The starting design is a 72-residue minibinder that sits against a PadR family transcriptional regulator from Bacillaceae, mainly through an acidic loop and its second and third helices.

Target sequence: MDRELLKGSIEILLLSLLVEGDCYGYEMTKKLRILSEDAYHMNEGTLYPALKRLENKECVTSYWSQQPDGTRRKYYSITETGHKLLSEKLKNWKQINELIDRTLGGLA

Starting binder: SGPSLSAKRRRRLAKKAIKLYRIFKAELQAKRGDDVDSDDPMFKAGSKVRKKYGISHSQQDEVIKEAFRLLQ

Computed backbone of the complex, before any changes:
């Protein structure tokens, strides 16, 4: 997977996972690994700063959940602002893909 | 020969991950001065174990899950 292309999409990927339900950080990386058929392995140095940026933008909120082992796990929830950002970015992504398709169709 | 670790190896590697987790959690608590999510230092610990022992990302998942189970 092209890492430079993914840098621009990290926030979209994380928000899209949270549409289906709240997640904790490592769970999001597992889902991305599975959905990408092992092509994408997000590390902690990418994941947690991205979640912090989304939280600062108010696109996600976080809350603590007590685990049976006595530790606490932070869960992330997408906000209405996050839904709007995701929807806008997906629309832009679709527009770019349509432009590329028309360009390739013109070259055929 | 599947992608899963044997129960014995999973438990052994999970114990190694717990040792690293405690170090990394203490470092994060000292650095931030606030409450620390257990997943951040455990993710880092699991990644170190994966690299050191040459296991897959799926096997790292198993190690992390086992490590949290053993911490109960």
């Amino acid at each position: 997977m092209d890492r430079e292309l993914l840098k621009g999409s990290i926030e979209i990927l994380l928000l899209s996972l949270l549409v289906e339900g709240d997640c904790y950080g490592y769970e999001m990386t597992k889902k991305l690994r599975i959905l990408s058929e092992d092509a994408y392995h997000m590390n902690e140095g990418t994941l947690y700063p991205a979640l912090k940026r989304l939280e600062n933008k108010e696109c996600v909120t976080s809350y603590w959940s007590q685990q049976p082992d006595g530790t606490r796990r932070k869960y992330y929830s997408i906000t209405e602002t996050g839904h709007k950002l995701l929807s806008e970015k997906l629309k832009n992504w679709k527009q770019i893909n349509e432009l590329i398709d028309r360009t390739l169709g013109g070259l055929a | 020969s599947g992608p899963s670790l044997s129960a014995k190896r999973r438990r052994r590697l999970a114990k190694k991950a717990i040792k690293l987790y405690r170090i990394f959690k203490a470092e994060l608590q000292a650095k931030r001065g606030d409450d620390v999510d257990s997943d951040d230092p455990m993710f880092k610990a699991g990644s170190k174990v994966r690299k050191k022992y040459g296991i897959s990302h799926s096997q790292q998942d198993e190690v992390i899950k086992e490590a949290f189970r053993l911490l109960q």

The binder's loop and the start of helix 2 lie along the target's basic strand residues R72, R73 and K74. Binder F43 rests among the target's helices, while helix 3 crosses target Y26, K30 and R33. All structures and outcomes here are computed, and experiments could tell a different story.

The first candidate is D37F, at a loop aspartate that lies against target W64 and K74 and hydrogen bonds to the K74 backbone. The mutation is predicted to destabilize the complex severely. No reliable pose emerges, plausibly because a phenyl ring is bulkier and cannot accept that hydrogen bond. The starting design remains the baseline.

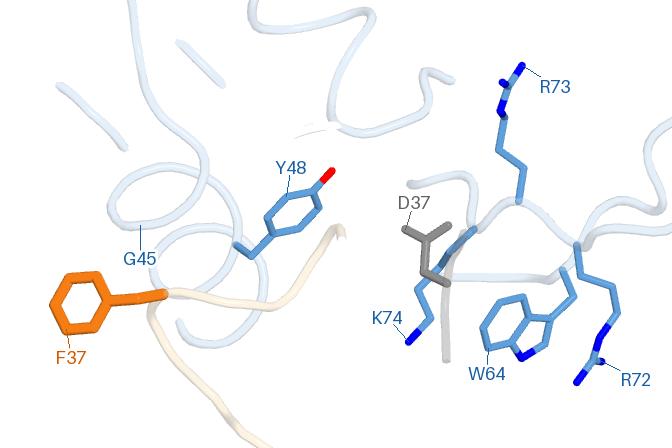
D37F near target W64 and K74, with the old side chain in gray, the new one in orange and target residues in blue. Each close-up shows one of several predicted models, with close polar atoms joined by dashes; the text follows the consensus of the predictions, so the two can differ.

Q60L replaces a helix 3 glutamine that only grazes target Y26. This is predicted to destabilize the complex. Leucine makes equally little contact, and neighboring binder D61 stops touching target K30, so the cost may be indirect.

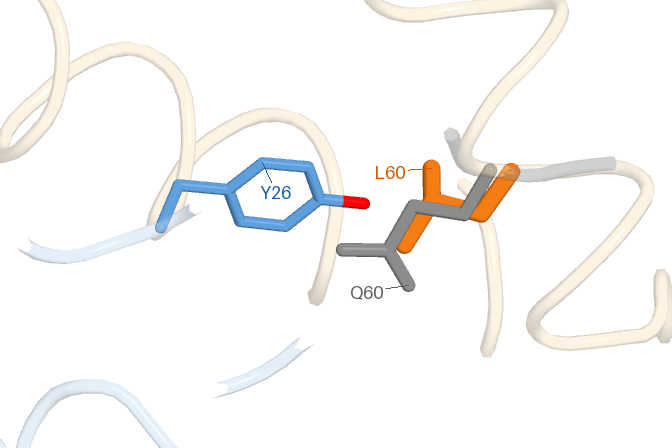
Q60L beside target Y26.

The next candidate pairs F43D with D61A. In helix 2, F43 nestles among target Y26, T29, N43, E44, L47 and Y48. In helix 3, D61 hydrogen bonds to target Y26, touches K30 and forms a salt bridge with R33. Strong destabilization is predicted, and the binder cannot be placed with confidence. Putting a charge in the ring's place and removing the polar contacts of D61 could each be costly.

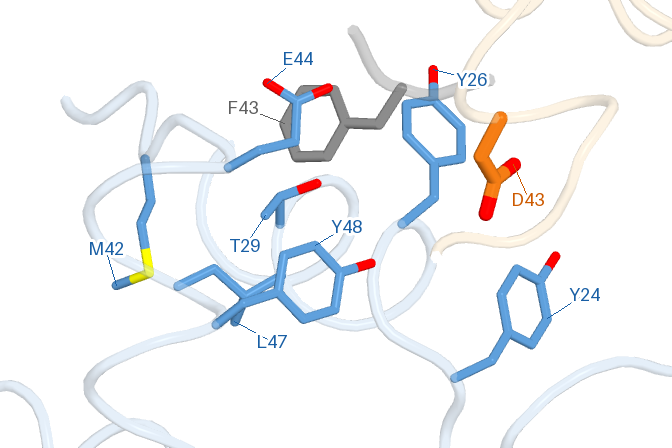
F43D among target Y26, T29, E44, L47 and Y48.

Q60R and L71M change two helix 3 residues that brush target Y26 and D69, respectively. Together they are predicted to destabilize the complex greatly. There is no dependable pose to inspect, and the faint original contacts do not explain so large an effect.

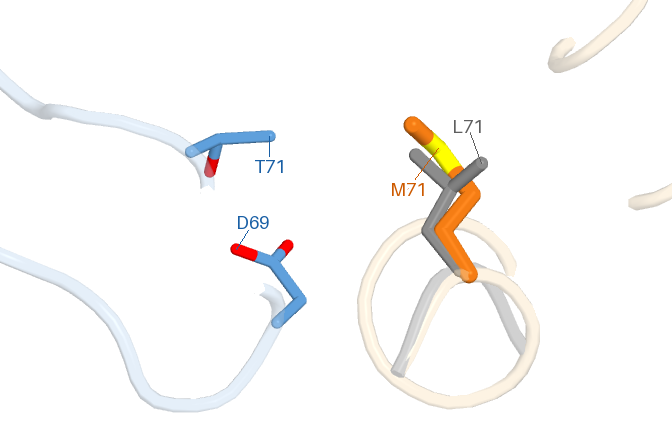
L71M near target D69 and T71.

S38D sits at the start of helix 2, where serine touches target T71 and hydrogen bonds with the backbone of target R72. The mutation is predicted to stabilize the complex and joins the baseline. Aspartate keeps those contacts while others shift. Binder D34 gains a backbone hydrogen bond to target R72, binder D35 moves its salt bridge from target R72 to K74, and binder F68 meets target T71. Extra negative charge probably suits this basic strand.

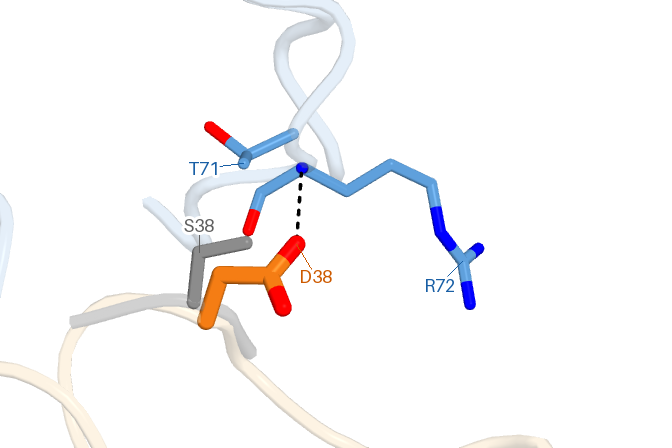
S38D alongside target T71 and R72.

H57Y and I64F come together in helix 3, where histidine rests against target R33 and H41 and isoleucine against target Y26. The prediction is a more stable complex, so both are carried forward. The new rings keep the same partners, while binder D37 gains contact with target R73 and binder D39 loses target Y24. Larger aromatic faces may cover this surface better, though neither mutation can be credited alone.

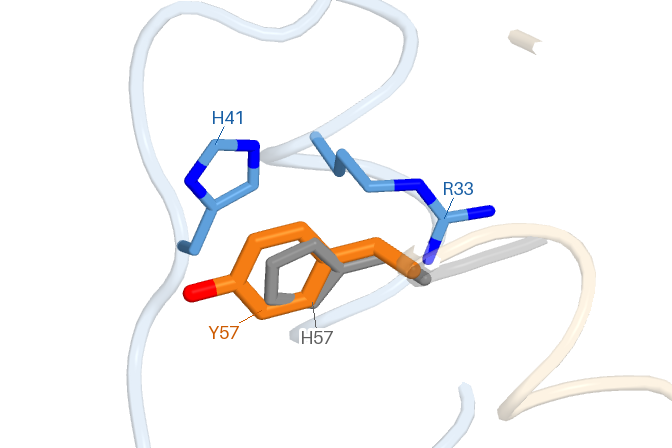
H57Y next to target R33 and H41.

K44Q alters the helix 2 lysine that lies against target E44. It is predicted to destabilize the complex sharply. Glutamine still touches E44, but the salt bridge from binder D35 to target K74 disappears, as does the contact between binder D37 and target R73. A positive charge near the target's glutamate may matter even without a salt bridge.

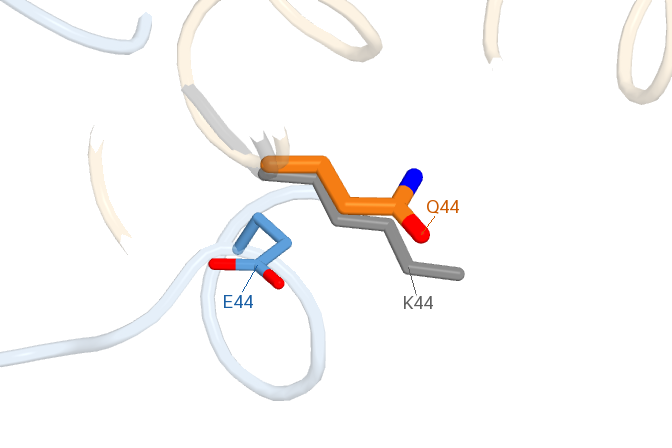
K44Q beside target E44.

D61Y and F64K replace two helix 3 residues that both contact target Y26, with D61 also engaging target K30 and R33. A large loss of complex stability is predicted, with no trustworthy pose. Trading an acid for a bulky ring near two basic residues, and an aromatic face for a charge beside Y26, could both contribute.

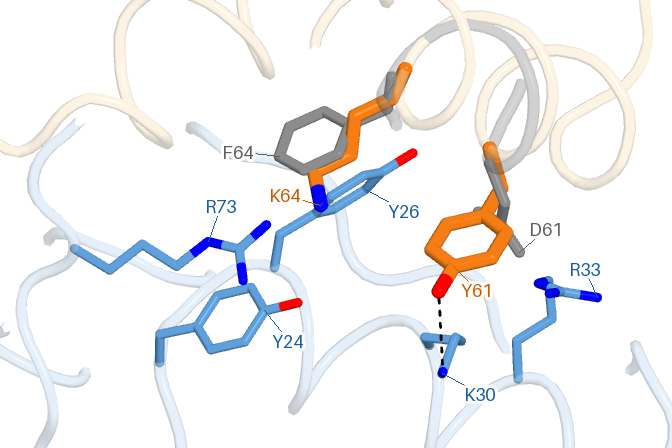
D61Y and F64K near target Y24, Y26, K30 and R33.

Back in the loop, D34E is combined with V36Y. D34 makes a backbone hydrogen bond to target R72, and V36 skims target W64 and R72. This candidate is predicted to destabilize the complex. Glutamate adds a salt bridge to R72 and tyrosine a backbone hydrogen bond to it, yet binder D37 comes away from target W64. That lost packing may outweigh the new polar contacts.

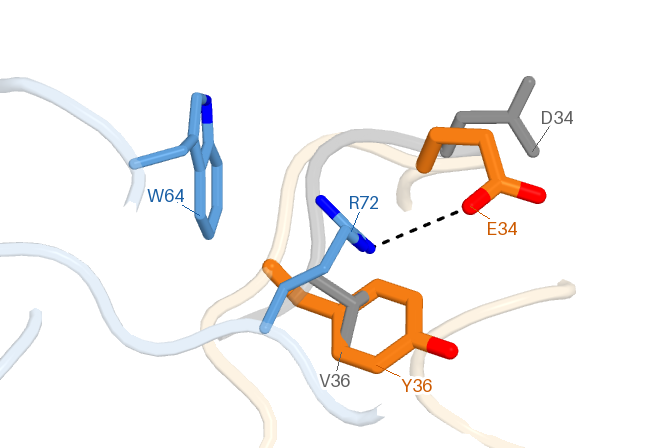
D34E and V36Y with target W64 and R72.

D40L changes a helix 2 aspartate resting on target Y48, and its companion S58Q changes a helix 3 serine that hardly reaches target R33. The complex is predicted to be less stable. Leucine touches target E44 as well as Y48, and glutamine stays peripheral. Binder F43 gains contact with target Y48 and binder S47 hydrogen bonds to target E44, but binder L71 loses target D69. Removing the acid may be the cost, although the pair cannot establish that.

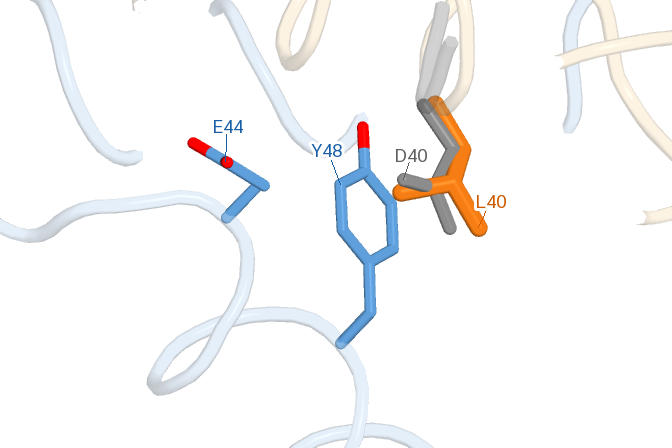
D40L beside target E44 and Y48.

D39E lengthens, by one methylene, the helix 2 aspartate that forms a salt bridge with target R73. The mutation is predicted to destabilize the complex heavily, leaving the binder's placement uncertain. Since the charge is unchanged, this position probably has tight limits on size or geometry.

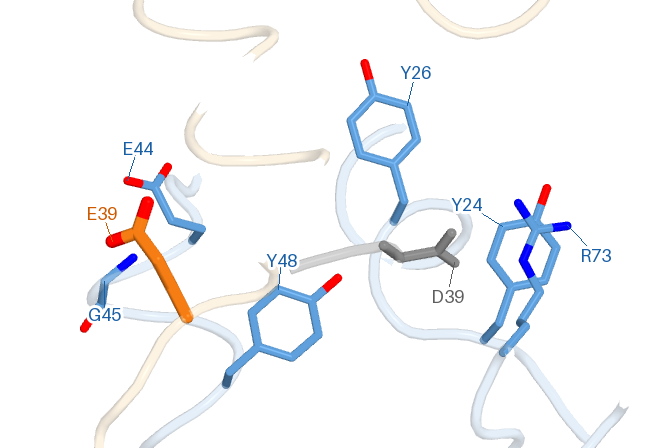
D39E among target Y24, Y26, Y48 and R73.

In K44R with F68I, the old lysine contacts target E44 and the old helix 3 phenylalanine contacts target T71. Destabilization is predicted for this pair. Arginine preserves both the charge and the E44 contact, whereas isoleucine leaves T71 and only grazes target D69. Loss of the ring is a plausible cause, but arginine may share the blame.

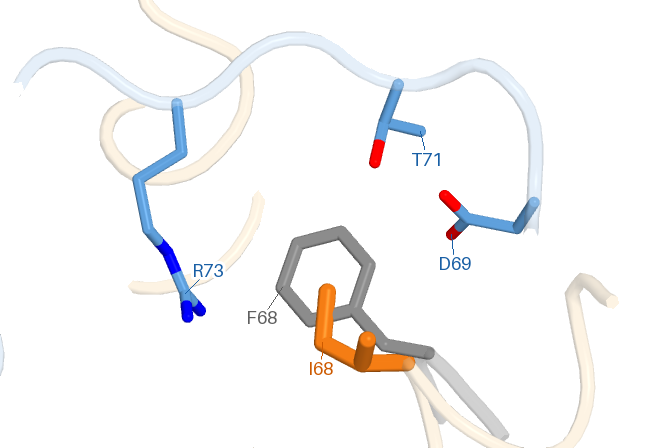
F68I near target D69, T71 and R73.

D40S, made alone, puts a small neutral side chain where aspartate meets target Y48. It is predicted to destabilize the complex. Serine still touches Y48, and binder D39 and F43 gain contacts with target Y24 and Y48, respectively. However, binder D37 loses target R73 and binder L71 loses target D69. The acid may help position the binder near the basic strand.

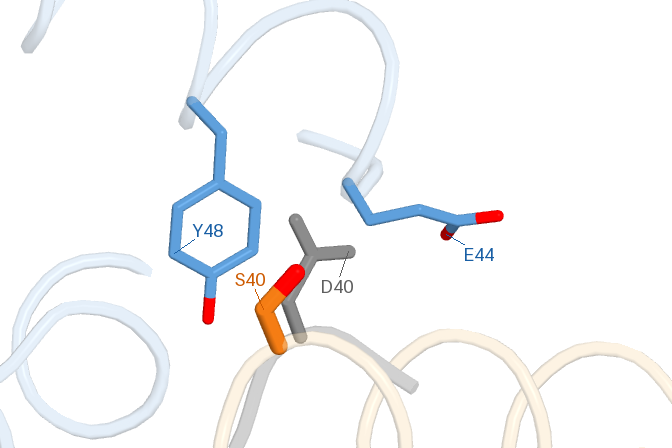
D40S with target E44 and Y48.

D39W and D40Y place aromatics at adjacent aspartates, one paired with target R73 and the other against target Y48. The predicted destabilization is large. Tryptophan contacts target Y24, Y26 and R73, tyrosine contacts target E44 and Y48, and binder S47 hydrogen bonds to E44. The R73 salt bridge is gone, along with the contact between binder L71 and target D69. The added bulk seems a poor exchange for two compact acids.

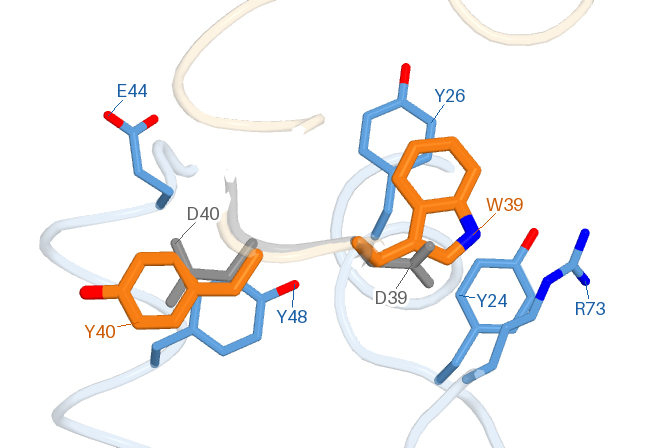
D39W and D40Y among target Y24, Y26, E44, Y48 and R73.

F43Y adds a hydroxyl to the helix 2 ring surrounded by target Y26, T29, N43, E44 and L47. This is predicted to destabilize the complex. Tyrosine retains those neighbors and hydrogen bonds to the backbone of target M42, while binder F68 replaces L71 against target D69. The new bond may not repay the cost of taking a hydroxyl out of water.

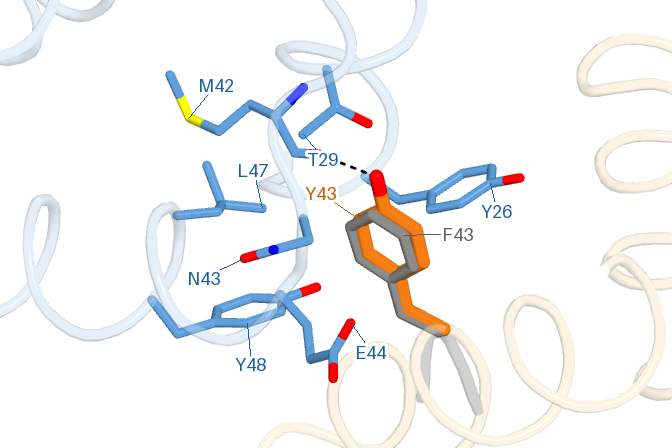
F43Y among target Y26, T29, M42, N43, E44 and L47.

D40E and F68H change the helix 2 aspartate against target Y48 and the helix 3 ring against target T71. The pair is predicted to stabilize the complex and enters the baseline. Glutamate keeps the charge and the Y48 contact, and histidine hydrogen bonds to target D69 and R73. Binder D38 gains contact with target R72, while binder D39 leaves its salt bridge with target R73 for Y24 and the G25 backbone. The bridge from binder D35 to target K74 also goes. A polar ring may suit this charged patch, but the two mutations' contributions cannot be separated.

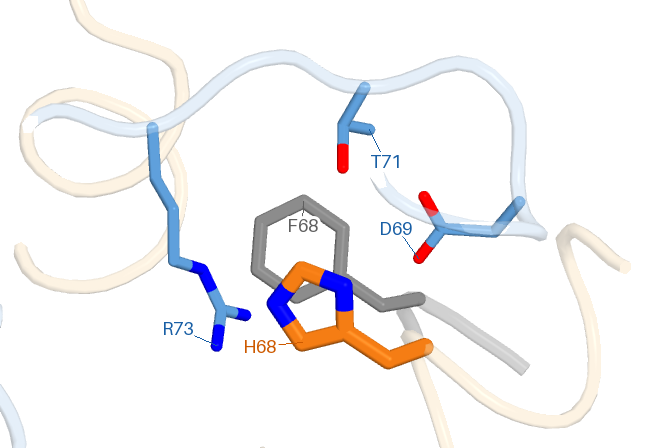
F68H near target D69, T71 and R73.

The best design overall carries S38D, D40E, H57Y, I64F and F68H, which together are predicted to stabilize the complex greatly relative to the start, with a confidently modelled interface.

Final binder: SGPSLSAKRRRRLAKKAIKLYRIFKAELQAKRGDDVDDDEPMFKAGSKVRKKYGISYSQQDEVFKEAHRLLQ

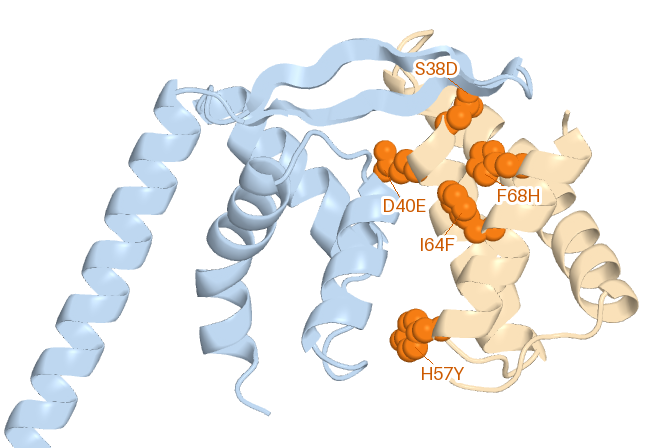
The whole final complex, with the target in pale blue, the binder in pale orange and side chains that differ from the start as orange spheres.

For this target, the predictions favor an acidic binder segment beside the target's basic strand. Binder D37 and D38 hydrogen bond to that strand's backbone, a short D39 fits against target Y24, G25, Y26 and Y48, and an acid at binder position 40 rests on target Y48. Further along helix 2, they favor phenylalanine at 43 among the target's helices and lysine at 44 beside target E44.

On binder helix 3, the favored set is Y57 against target R33 and H41, D61 near target Y26 and K30, F64 over target Y24 and Y26, and H68 bonding to target D69 and R73, though all of this evidence comes from paired mutations. The predictions argue against replacing the interface acids with bulky or neutral residues, lengthening binder D39, making position 43 more polar or neutralizing position 44. They also counsel care at peripheral binder sites such as Q60, and against treating an added contact as an improvement in itself.